# Fitting a nanobody to a Romboutsia oxidase

A tyrosine presents its aromatic ring from a strand of the target, a pyridoxamine 5'-phosphate oxidase protein from Romboutsia. The site around it includes a glutamate, a short loop and a helix rich in hydrophobic side chains.

Target sequence: MENIINNQKSLMISSLNENKLPEISYAPFVMIDKDIYLYLSKAASHYYNLTNDKNCSVMIIEDEKDSKTIFARKRVSFECEATKLENADEAIYNKFDEVHDPSMMMVLKTLDFDIFKLNIKSGRLVKGFGQAFDINIKNKEFELIQVKEINHKGK

Starting nanobody: EVQLVESGGGLVKPGGSLRLSCAASGFTVSKYVTAWFRQAPGKEREFVSAINWDGKTQYADSVKGRFTISRDNAKNSLYLQMNSLRAEDTAVYYCARFGKLDKDIALFDDIYWGQGTLVTVSS

Folding the sequences together gives this model.
Amino acid sequence: MENIINNQKSLMISSLNENKLPEISYAPFVMIDKDIYLYLSKAASHYYNLTNDKNCSVMIIEDEKDSKTIFARKRVSFECEATKLENADEAIYNKFDEVHDPSMMMVLKTLDFDIFKLNIKSGRLVKGFGQAFDINIKNKEFELIQVKEINHKGK
Amino acid sequence: EVQLVESGGGLVKPGGSLRLSCAASGFTVSKYVTAWFRQAPGKEREFVSAINWDGKTQYADSVKGRFTISRDNAKNSLYLQMNSLRAEDTAVYYCARFGKLDKDIALFDDIYWGQGTLVTVSS
């Protein structure tokens, strides 16, 4: 799971717009402990979507050209609750500078950005064929439970 | 066609001043995030300053208080006023236009760079 997350610097976001219709977007992210942090602009629709409805899903997926088959492409998805942080800890900004290009982060600071914390409620990990896991949060740790093969696919 | 042409570089003594200009064509400067970057010999290109469509600015800590970014909408141009120049300010200076935001952050998908103008600060 760490390899999939650590090899990507952005994630896909599914959020609900003001009409309760799904919108897809992406954003740079960092992970600290078991929480995801996004740096979102007030100029972008997903800022308002997540402000108005905290429920979202995210996906971190390997590049298609790096996958031997699209049917077992390595990925992780999370069901999250988003919270806009009014006074984000400097450690979060320092993590963004560590993970992303500091020069480009300075460009982002010209925009009206806020930090959103995504609290992970559950998820699913696919590492390959027959290697699918449900992700639960237990005692603030990730608990991986392998999805067993049956005549229908587990969620 | 988007184009950015820097000018105003040259040789200046420490403590001196220079004003860099960036003439833009193919887009309206005030509708984008635009910036100055610089690259010293043997170093990576680094951020100097940026200005957004609302006029909000950012400066690298190393240039705060000495450099001022501005734009002239009538001339569709970006400027960098450089005061109290130091030897470490010696670099090729690049003008850049970043992408527009829409439904997500696509700022870095569509970056246009100028050819650069050399600034040398030497005794």
């Amino acid at each position: 799971m760490e390899n999939i997350i650590n090899n990507q610097k952005s994630l896909m976001i599914s959020s609900l717009n003001e009409n309760k219709l799904p919108e897809i977007s992406y954003a740079p992210f960092v992970m600290i402990d078991k929480d995801i942090y996004l740096y979102l602009s007030k100029a972008a629709s997903h800022y308002y979507n997540l402000t108005n409805d905290k429920n979202c899903s995210v996906m971190i997926i390997e590049d298609e050209k790096d996958s031997k088959t699209i049917f077992a492409r390595k990925r992780v998805s999370f069901e999250c609750e988003a919270t806009k942080l009014e006074n984000a800890d400097e450690a979060i900004y320092n993590k963004f500078d560590e993970v992303h290009d500091p020069s480009m982060m300075m460009v982002l600071k010209t925009l009206d950005f806020d930090i959103f914390k995504l609290n992970i409620k559950s998820g699913r990990l696919v590492k390959g064929f027959g290697q699918a896991f449900d992700i639960n949060i237990k005692n603030k740790e990730f608990e991986l439970i392998q999805v067993k093969e049956i005549n229908h696919k587990g969620k | 066609e988007v184009q950015l042409v820097e000018s105003g570089g040259g040789l200046v003594k420490p403590g001196g001043s220079l004003r860099l200009s960036c003439a833009a064509s193919g887009f309206t400067v005030s509708k984008y995030v635009t910036a100055w970057f610089r690259q010293a010999p043997g170093k990576e290109r680094e951020f100097v300053s940026a200005i957004n469509w609302d006029g909000k600015t950012q400066y690298a800590d190393s240039v705060k208080g000495r450099f001022t970014i501005s734009r002239d909408n009538a001339k569709n141009s970006l400027y960098l006023q450089m005061n109290s120049l130091r030897a470490e300010d010696t670099a090729v200076y690049y003008c850049a236009r970043f992408g527009k935001l829409d439904k997500d952050i696509a700022l870095f998908d569509d970056i246009y760079w100028g050819q650069g103008t050399l600034v040398t600060v030497s005794s």

Every structure and effect here comes from a structure prediction model, with no binding measured. Numbering runs sequentially along each chain, without an antibody scheme.

That tyrosine is target Tyr26, which meets the binder's CDR3 loop. CDR1, CDR2, more of CDR3 and two framework phenylalanines cover the target's Ser103 to Leu111 stretch. Mutations are always in the binder, and each variant is compared with its parent, the best design so far.

## CDR1 and the target's Leu111

Problem: What does Val33Trp do in CDR1?

Solution: Predicted affinity falls sharply. Val33 rests against target Leu111, whereas the tryptophan variant cannot be placed reliably. The double ring is probably too large for this space.

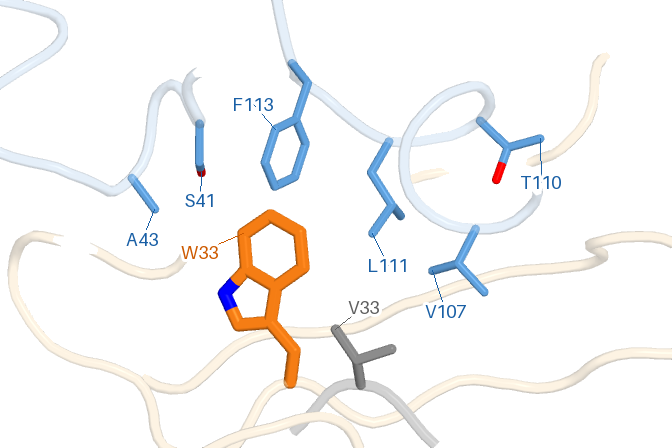
Val33Trp near target Val107, Thr110 and Leu111, with the old side chain gray, the new one orange and target residues blue. Here and below, any dashes link polar atoms that lie close in one sampled model; the text follows the consensus of the predictions, so the two can differ.

## CDR3 at the strand, CDR2 at the helix

Problem: How do Asp104Arg and Ile105Asp fare together in CDR3?

Solution: Predicted affinity rises, and this variant becomes the parent. Asp104 simply touched target Tyr26; Arg104 forms a salt bridge with target Glu23, lies against Ser25 and hydrogen-bonds with Ile24 and Ser45. Asp105 leans on target Tyr26, giving up isoleucine's backbone bond there and its contacts with Pro28 and Phe113. The new polar network plausibly outweighs those losses, though the mutations share the credit.

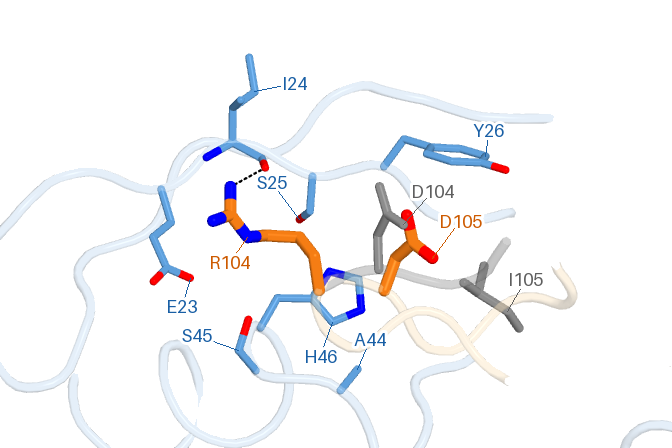
Asp104Arg and Ile105Asp with target Glu23, Ile24, Tyr26 and Ser45.

Problem: What follows from Asn52Phe in CDR2 plus Lys103Tyr in CDR3?

Solution: Predicted affinity is much lower, and no dependable binding arrangement emerges. In the parent, Asn52 hydrogen-bonds to the backbone of target Thr110, and Lys103 pairs backbones with target Ser45. Phenylalanine cannot supply asparagine's bond, but either ring could be responsible.

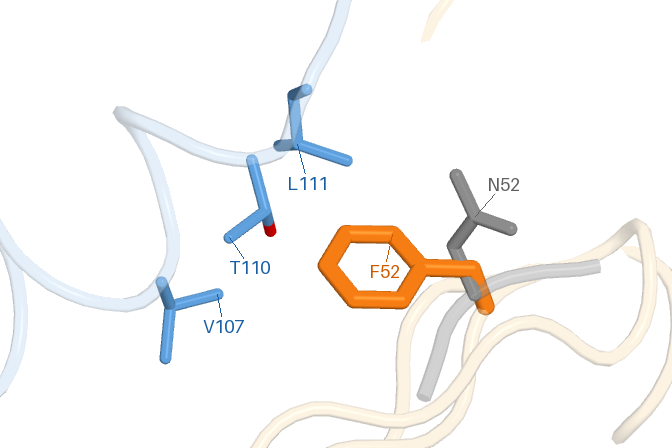
Asn52Phe beside target Val107, Thr110 and Leu111.

Problem: And Lys56Asn in CDR2 with Arg104Ile in CDR3?

Solution: Predicted affinity falls steeply. Lys56 reached the backbone of target Lys109 and lay against Thr110, while the shorter asparagine only grazes Thr110 and Asp112. Ile104 trades arginine's polar network for contact with target Phe113. Both losses may contribute.

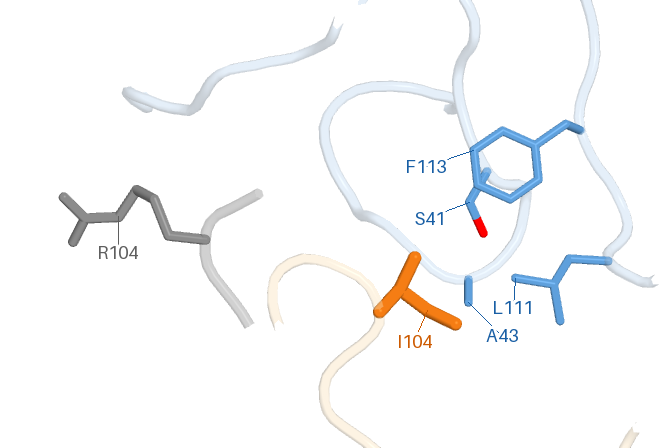
Arg104Ile near target Leu111 and Phe113, with the old binder laid onto the new pose.

## Along CDR3

Problem: Does the single hydroxyl added by Phe98Tyr matter?

Solution: Yes, predicted affinity is lower. Either ring sits against target Met104 and Val107, but binder Phe37 loses target Val107, and binder Arg104 loses its bond to target Ile24. A polar group may be awkward on this greasy patch.

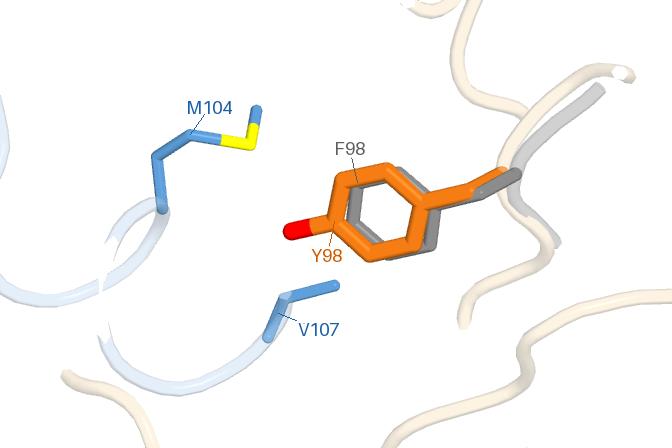
Phe98Tyr with target Met104 and Val107.

Problem: What happens with Arg104Tyr alone?

Solution: Predicted affinity falls. Tyrosine finds no lasting partner, so the salt bridge to target Glu23 and the bonds to Ile24 and Ser45 disappear. Binder residues 103, 106 and 107 also lose contacts, suggesting that arginine anchors the surrounding loop.

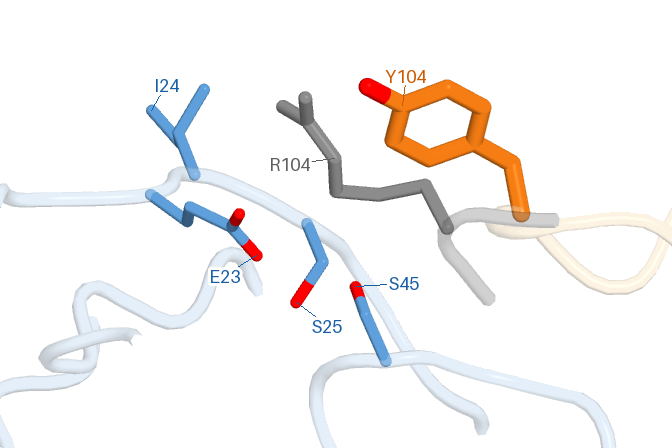
Arg104Tyr with target Glu23, Ile24, Ser25 and Ser45.

Problem: How does Leu107Met, one hydrophobic residue for another, compare?

Solution: Predicted affinity is higher, and Met107 is carried forward. Leucine touched only target Tyr26, while methionine also reaches Pro28 and Phe113. Its longer, unbranched chain seems to follow this nonpolar surface more closely.

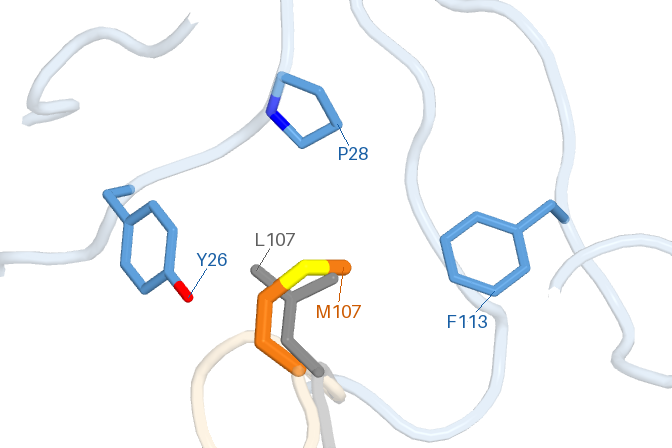
Leu107Met among target Tyr26, Pro28 and Phe113.

## The CDR2 edge and the middle of CDR3

Problem: What comes of Gln58Glu in CDR2 with Ala106Val in CDR3?

Solution: The pair lowers predicted affinity. Glu58 keeps glutamine's contacts with target Lys109 and Thr110. Val106 meets target Ser41 instead of Ala43 and Ala44, and although binder Asp105 gains contacts, Met107 loses target Phe113. Valine's bulk may displace the loop, but its effect is not isolated.

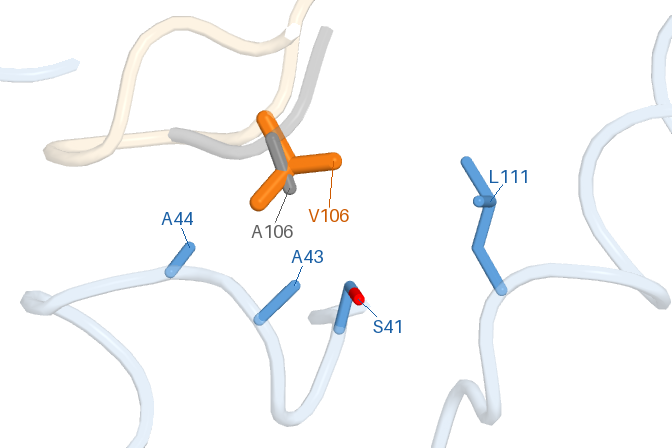
Ala106Val near target Ser41, Ala43 and Ala44.

Problem: What does Lys56Arg, which keeps the positive charge, do in CDR2?

Solution: Predicted affinity is essentially unchanged, so the parent keeps lysine. Arginine still lies against target Thr110, bonds to the backbone of Leu111 instead of Lys109, and adds a salt bridge with Asp112. An extra charge pair need not help, perhaps because both partners must shed water to form it.

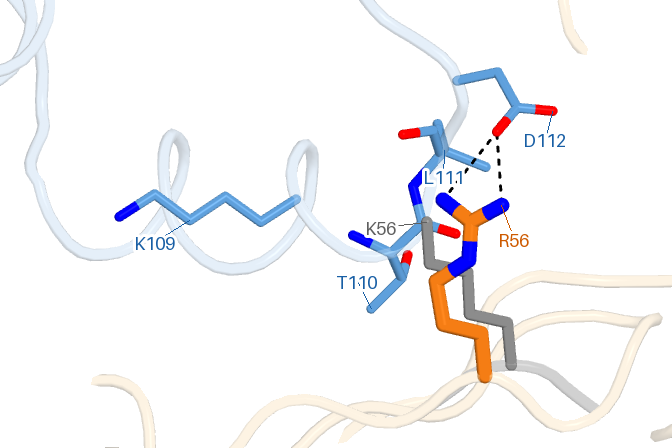
Lys56Arg alongside target Lys109 through Asp112.

Problem: How about Trp53Leu in CDR2 with Lys103Met in CDR3?

Solution: Predicted affinity is far lower. Leu53 loses tryptophan's hold on target Leu111. Met103 preserves the backbone bond to target Ser45, but neighbouring Arg104 loses its salt bridge to target Glu23. The cost may therefore come from both loops.

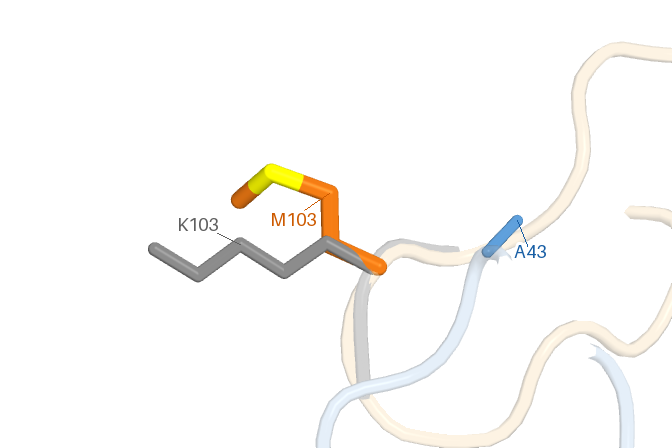
Lys103Met beside target Ala43.

Problem: What does Arg104Ile do on its own?

Solution: Predicted affinity falls. The binder shifts, with isoleucine settling on target Phe113, away from arginine's partners Glu23 and Ser45. Binder Asp105 also leaves target Tyr26. A hydrophobic contact apparently cannot replace the polar ones that position this loop.

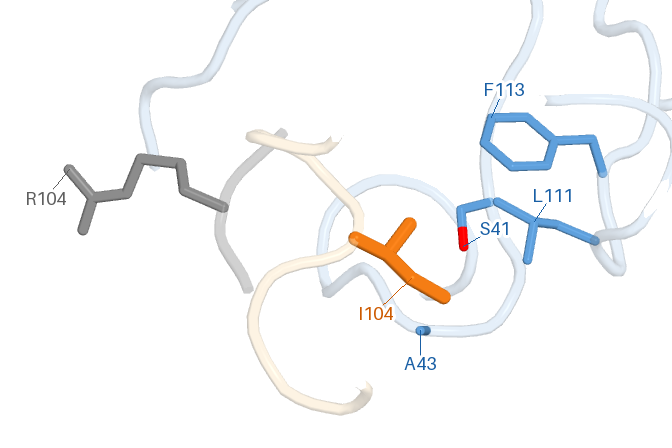
Arg104Ile with target Ala43, Leu111 and Phe113, the old binder superimposed on the new pose.

Problem: Where do Trp53Leu and Gln58Arg, both in CDR2, leave the design?

Solution: Its predicted affinity is lower. Arg58 touches target Lys109 and Thr110 just as glutamine did, while Leu53 again lacks the contact with target Leu111. Losing the large ring is a plausible cause, though neither mutation is tested alone.

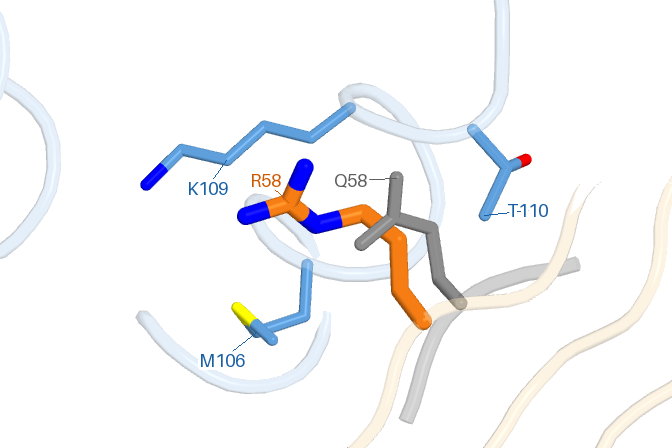
Gln58Arg near target Met106, Lys109 and Thr110.

Problem: What is the effect of Lys56Ser in the same loop?

Solution: Predicted affinity falls a long way. Serine keeps neither the bond to the backbone of target Lys109 nor the contact with Thr110. Since arginine is tolerated and asparagine scarcely reaches the target, this position appears to need length, positive charge or both.

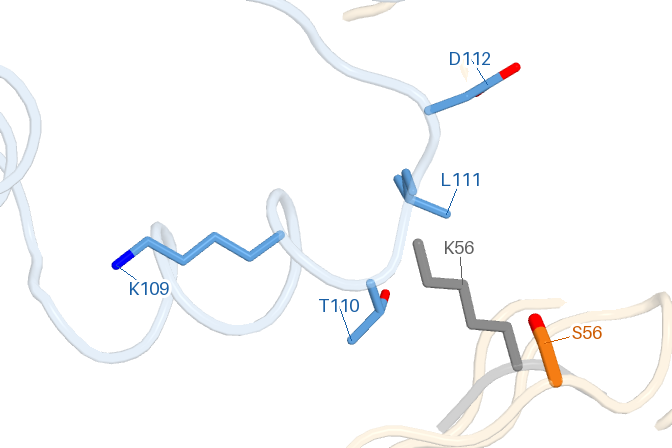
Lys56Ser alongside target Lys109 through Asp112.

## CDR3 between the strand and the short loop

Problem: What happens when Ala106Gly removes a methyl group from CDR3?

Solution: Predicted affinity rises, making this the new parent. Alanine sat against target Ala43 and Ala44; glycine only brushes Ser41, Ala44 and Phe113, while binder Leu101 gains contact with target Ala43. Extra room or backbone freedom may let the loop settle, consistent with the earlier valine variant.

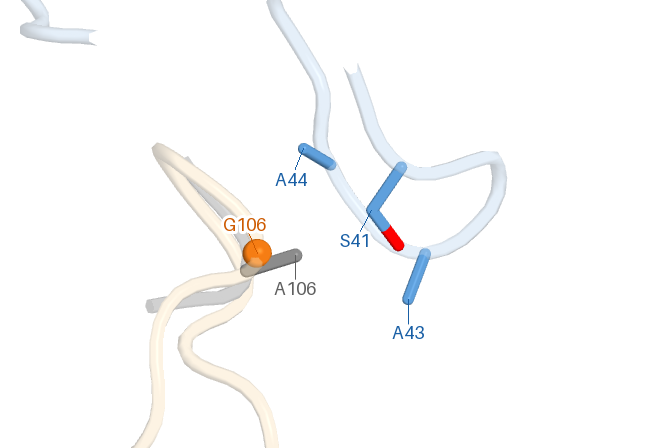
Ala106Gly near target Ser41, Ala43 and Ala44.

Problem: How does Trp53Met in CDR2 combine with Arg104Tyr?

Solution: Predicted affinity is lower than the parent's. Met53 only skims target Leu111, where tryptophan rested, and Tyr104 makes glancing contacts around target Glu23 and Ser45 in place of arginine's bonds. Arg104Tyr was already unfavorable alone, so methionine's share is unclear.

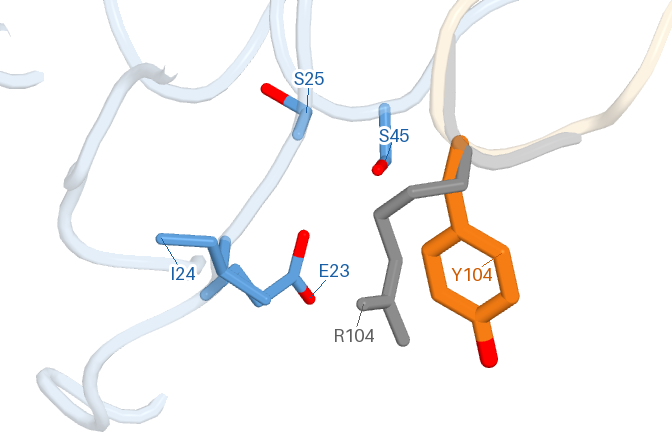
Arg104Tyr beside target Glu23, Ile24, Ser25 and Ser45.

Problem: What if Asp105Ile restores the starting residue at this CDR3 position?

Solution: Predicted affinity falls markedly. Isoleucine retains aspartate's contact with target Tyr26 and backbone bond to His46, and adds packing against Ser25 and His46. Binder Arg104, however, loses target Ile24 and Ser25. Aspartate may help position its neighbour, but the contacts do not fully explain so large a drop.

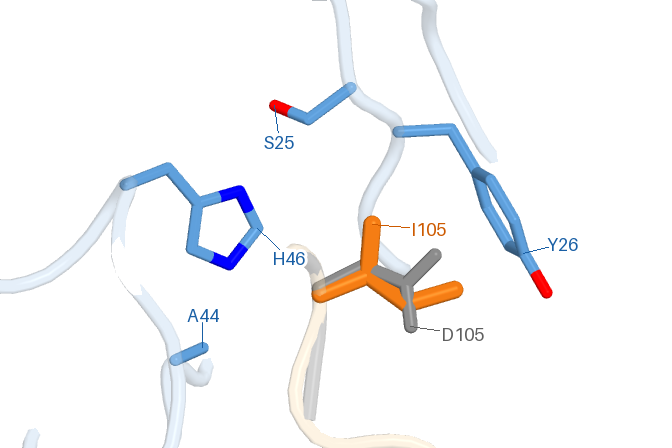
Asp105Ile with target Ser25, Tyr26 and His46.

Problem: What do Arg104Asp and Met107Phe do together in CDR3?

Solution: Predicted affinity is lower. Phe107 keeps methionine's partners and adds target Leu108. Asp104 loses arginine's network, making only faint contacts around target Ser45, and its negative charge cannot pair with target Glu23. That loss may outweigh any benefit from the ring, whose own effect is unknown.

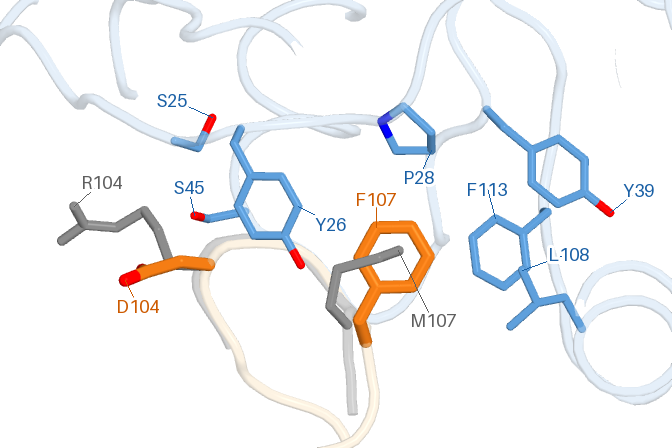
Arg104Asp and Met107Phe with target Tyr26, Pro28, Ser45, Leu108 and Phe113.

## The whole interface

The best design carries Asp104Arg, Ile105Asp, Ala106Gly and Leu107Met. Its predicted affinity is much higher than the starting nanobody's, and its interface is modelled with confidence.

Final sequence: EVQLVESGGGLVKPGGSLRLSCAASGFTVSKYVTAWFRQAPGKEREFVSAINWDGKTQYADSVKGRFTISRDNAKNSLYLQMNSLRAEDTAVYYCARFGKLDKRDGMFDDIYWGQGTLVTVSS

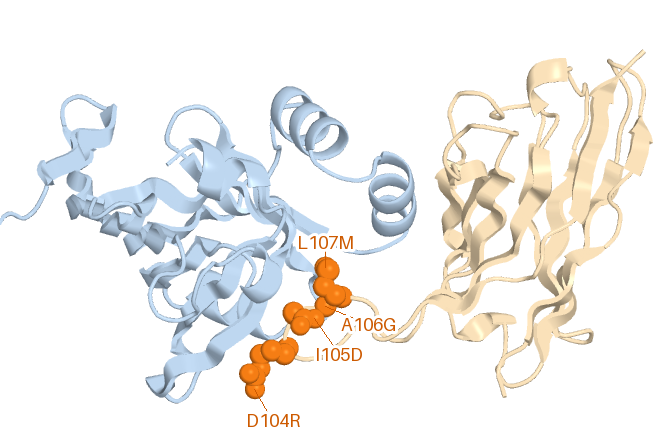
The final complex, with the target pale blue, the binder pale orange and side chains that differ from the start as orange spheres.

In CDR3, the predictions favor a polar anchor beside a hydrophobic one. Arg104 engages target Glu23, Ile24 and Ser45, with aspartate preferred over isoleucine next to it at 105. Glycine suits position 106, and the flexible Met107 spans target Tyr26, Pro28 and Phe113.

Along the target's helix and Leu111, the modelled interface rests on binder Phe37, Phe47, Phe98 and Phe108. Here the predictions favor a compact Val33 and a long, positive lysine or arginine at 56. Keeping Asn52 and Trp53 also looks prudent, although that evidence comes only from paired mutations.

They argue against a bulky ring at binder position 33, a short side chain at 56, a hydroxyl on the ring at 98, and trading the charged residues at 104 and 105 for hydrophobic ones.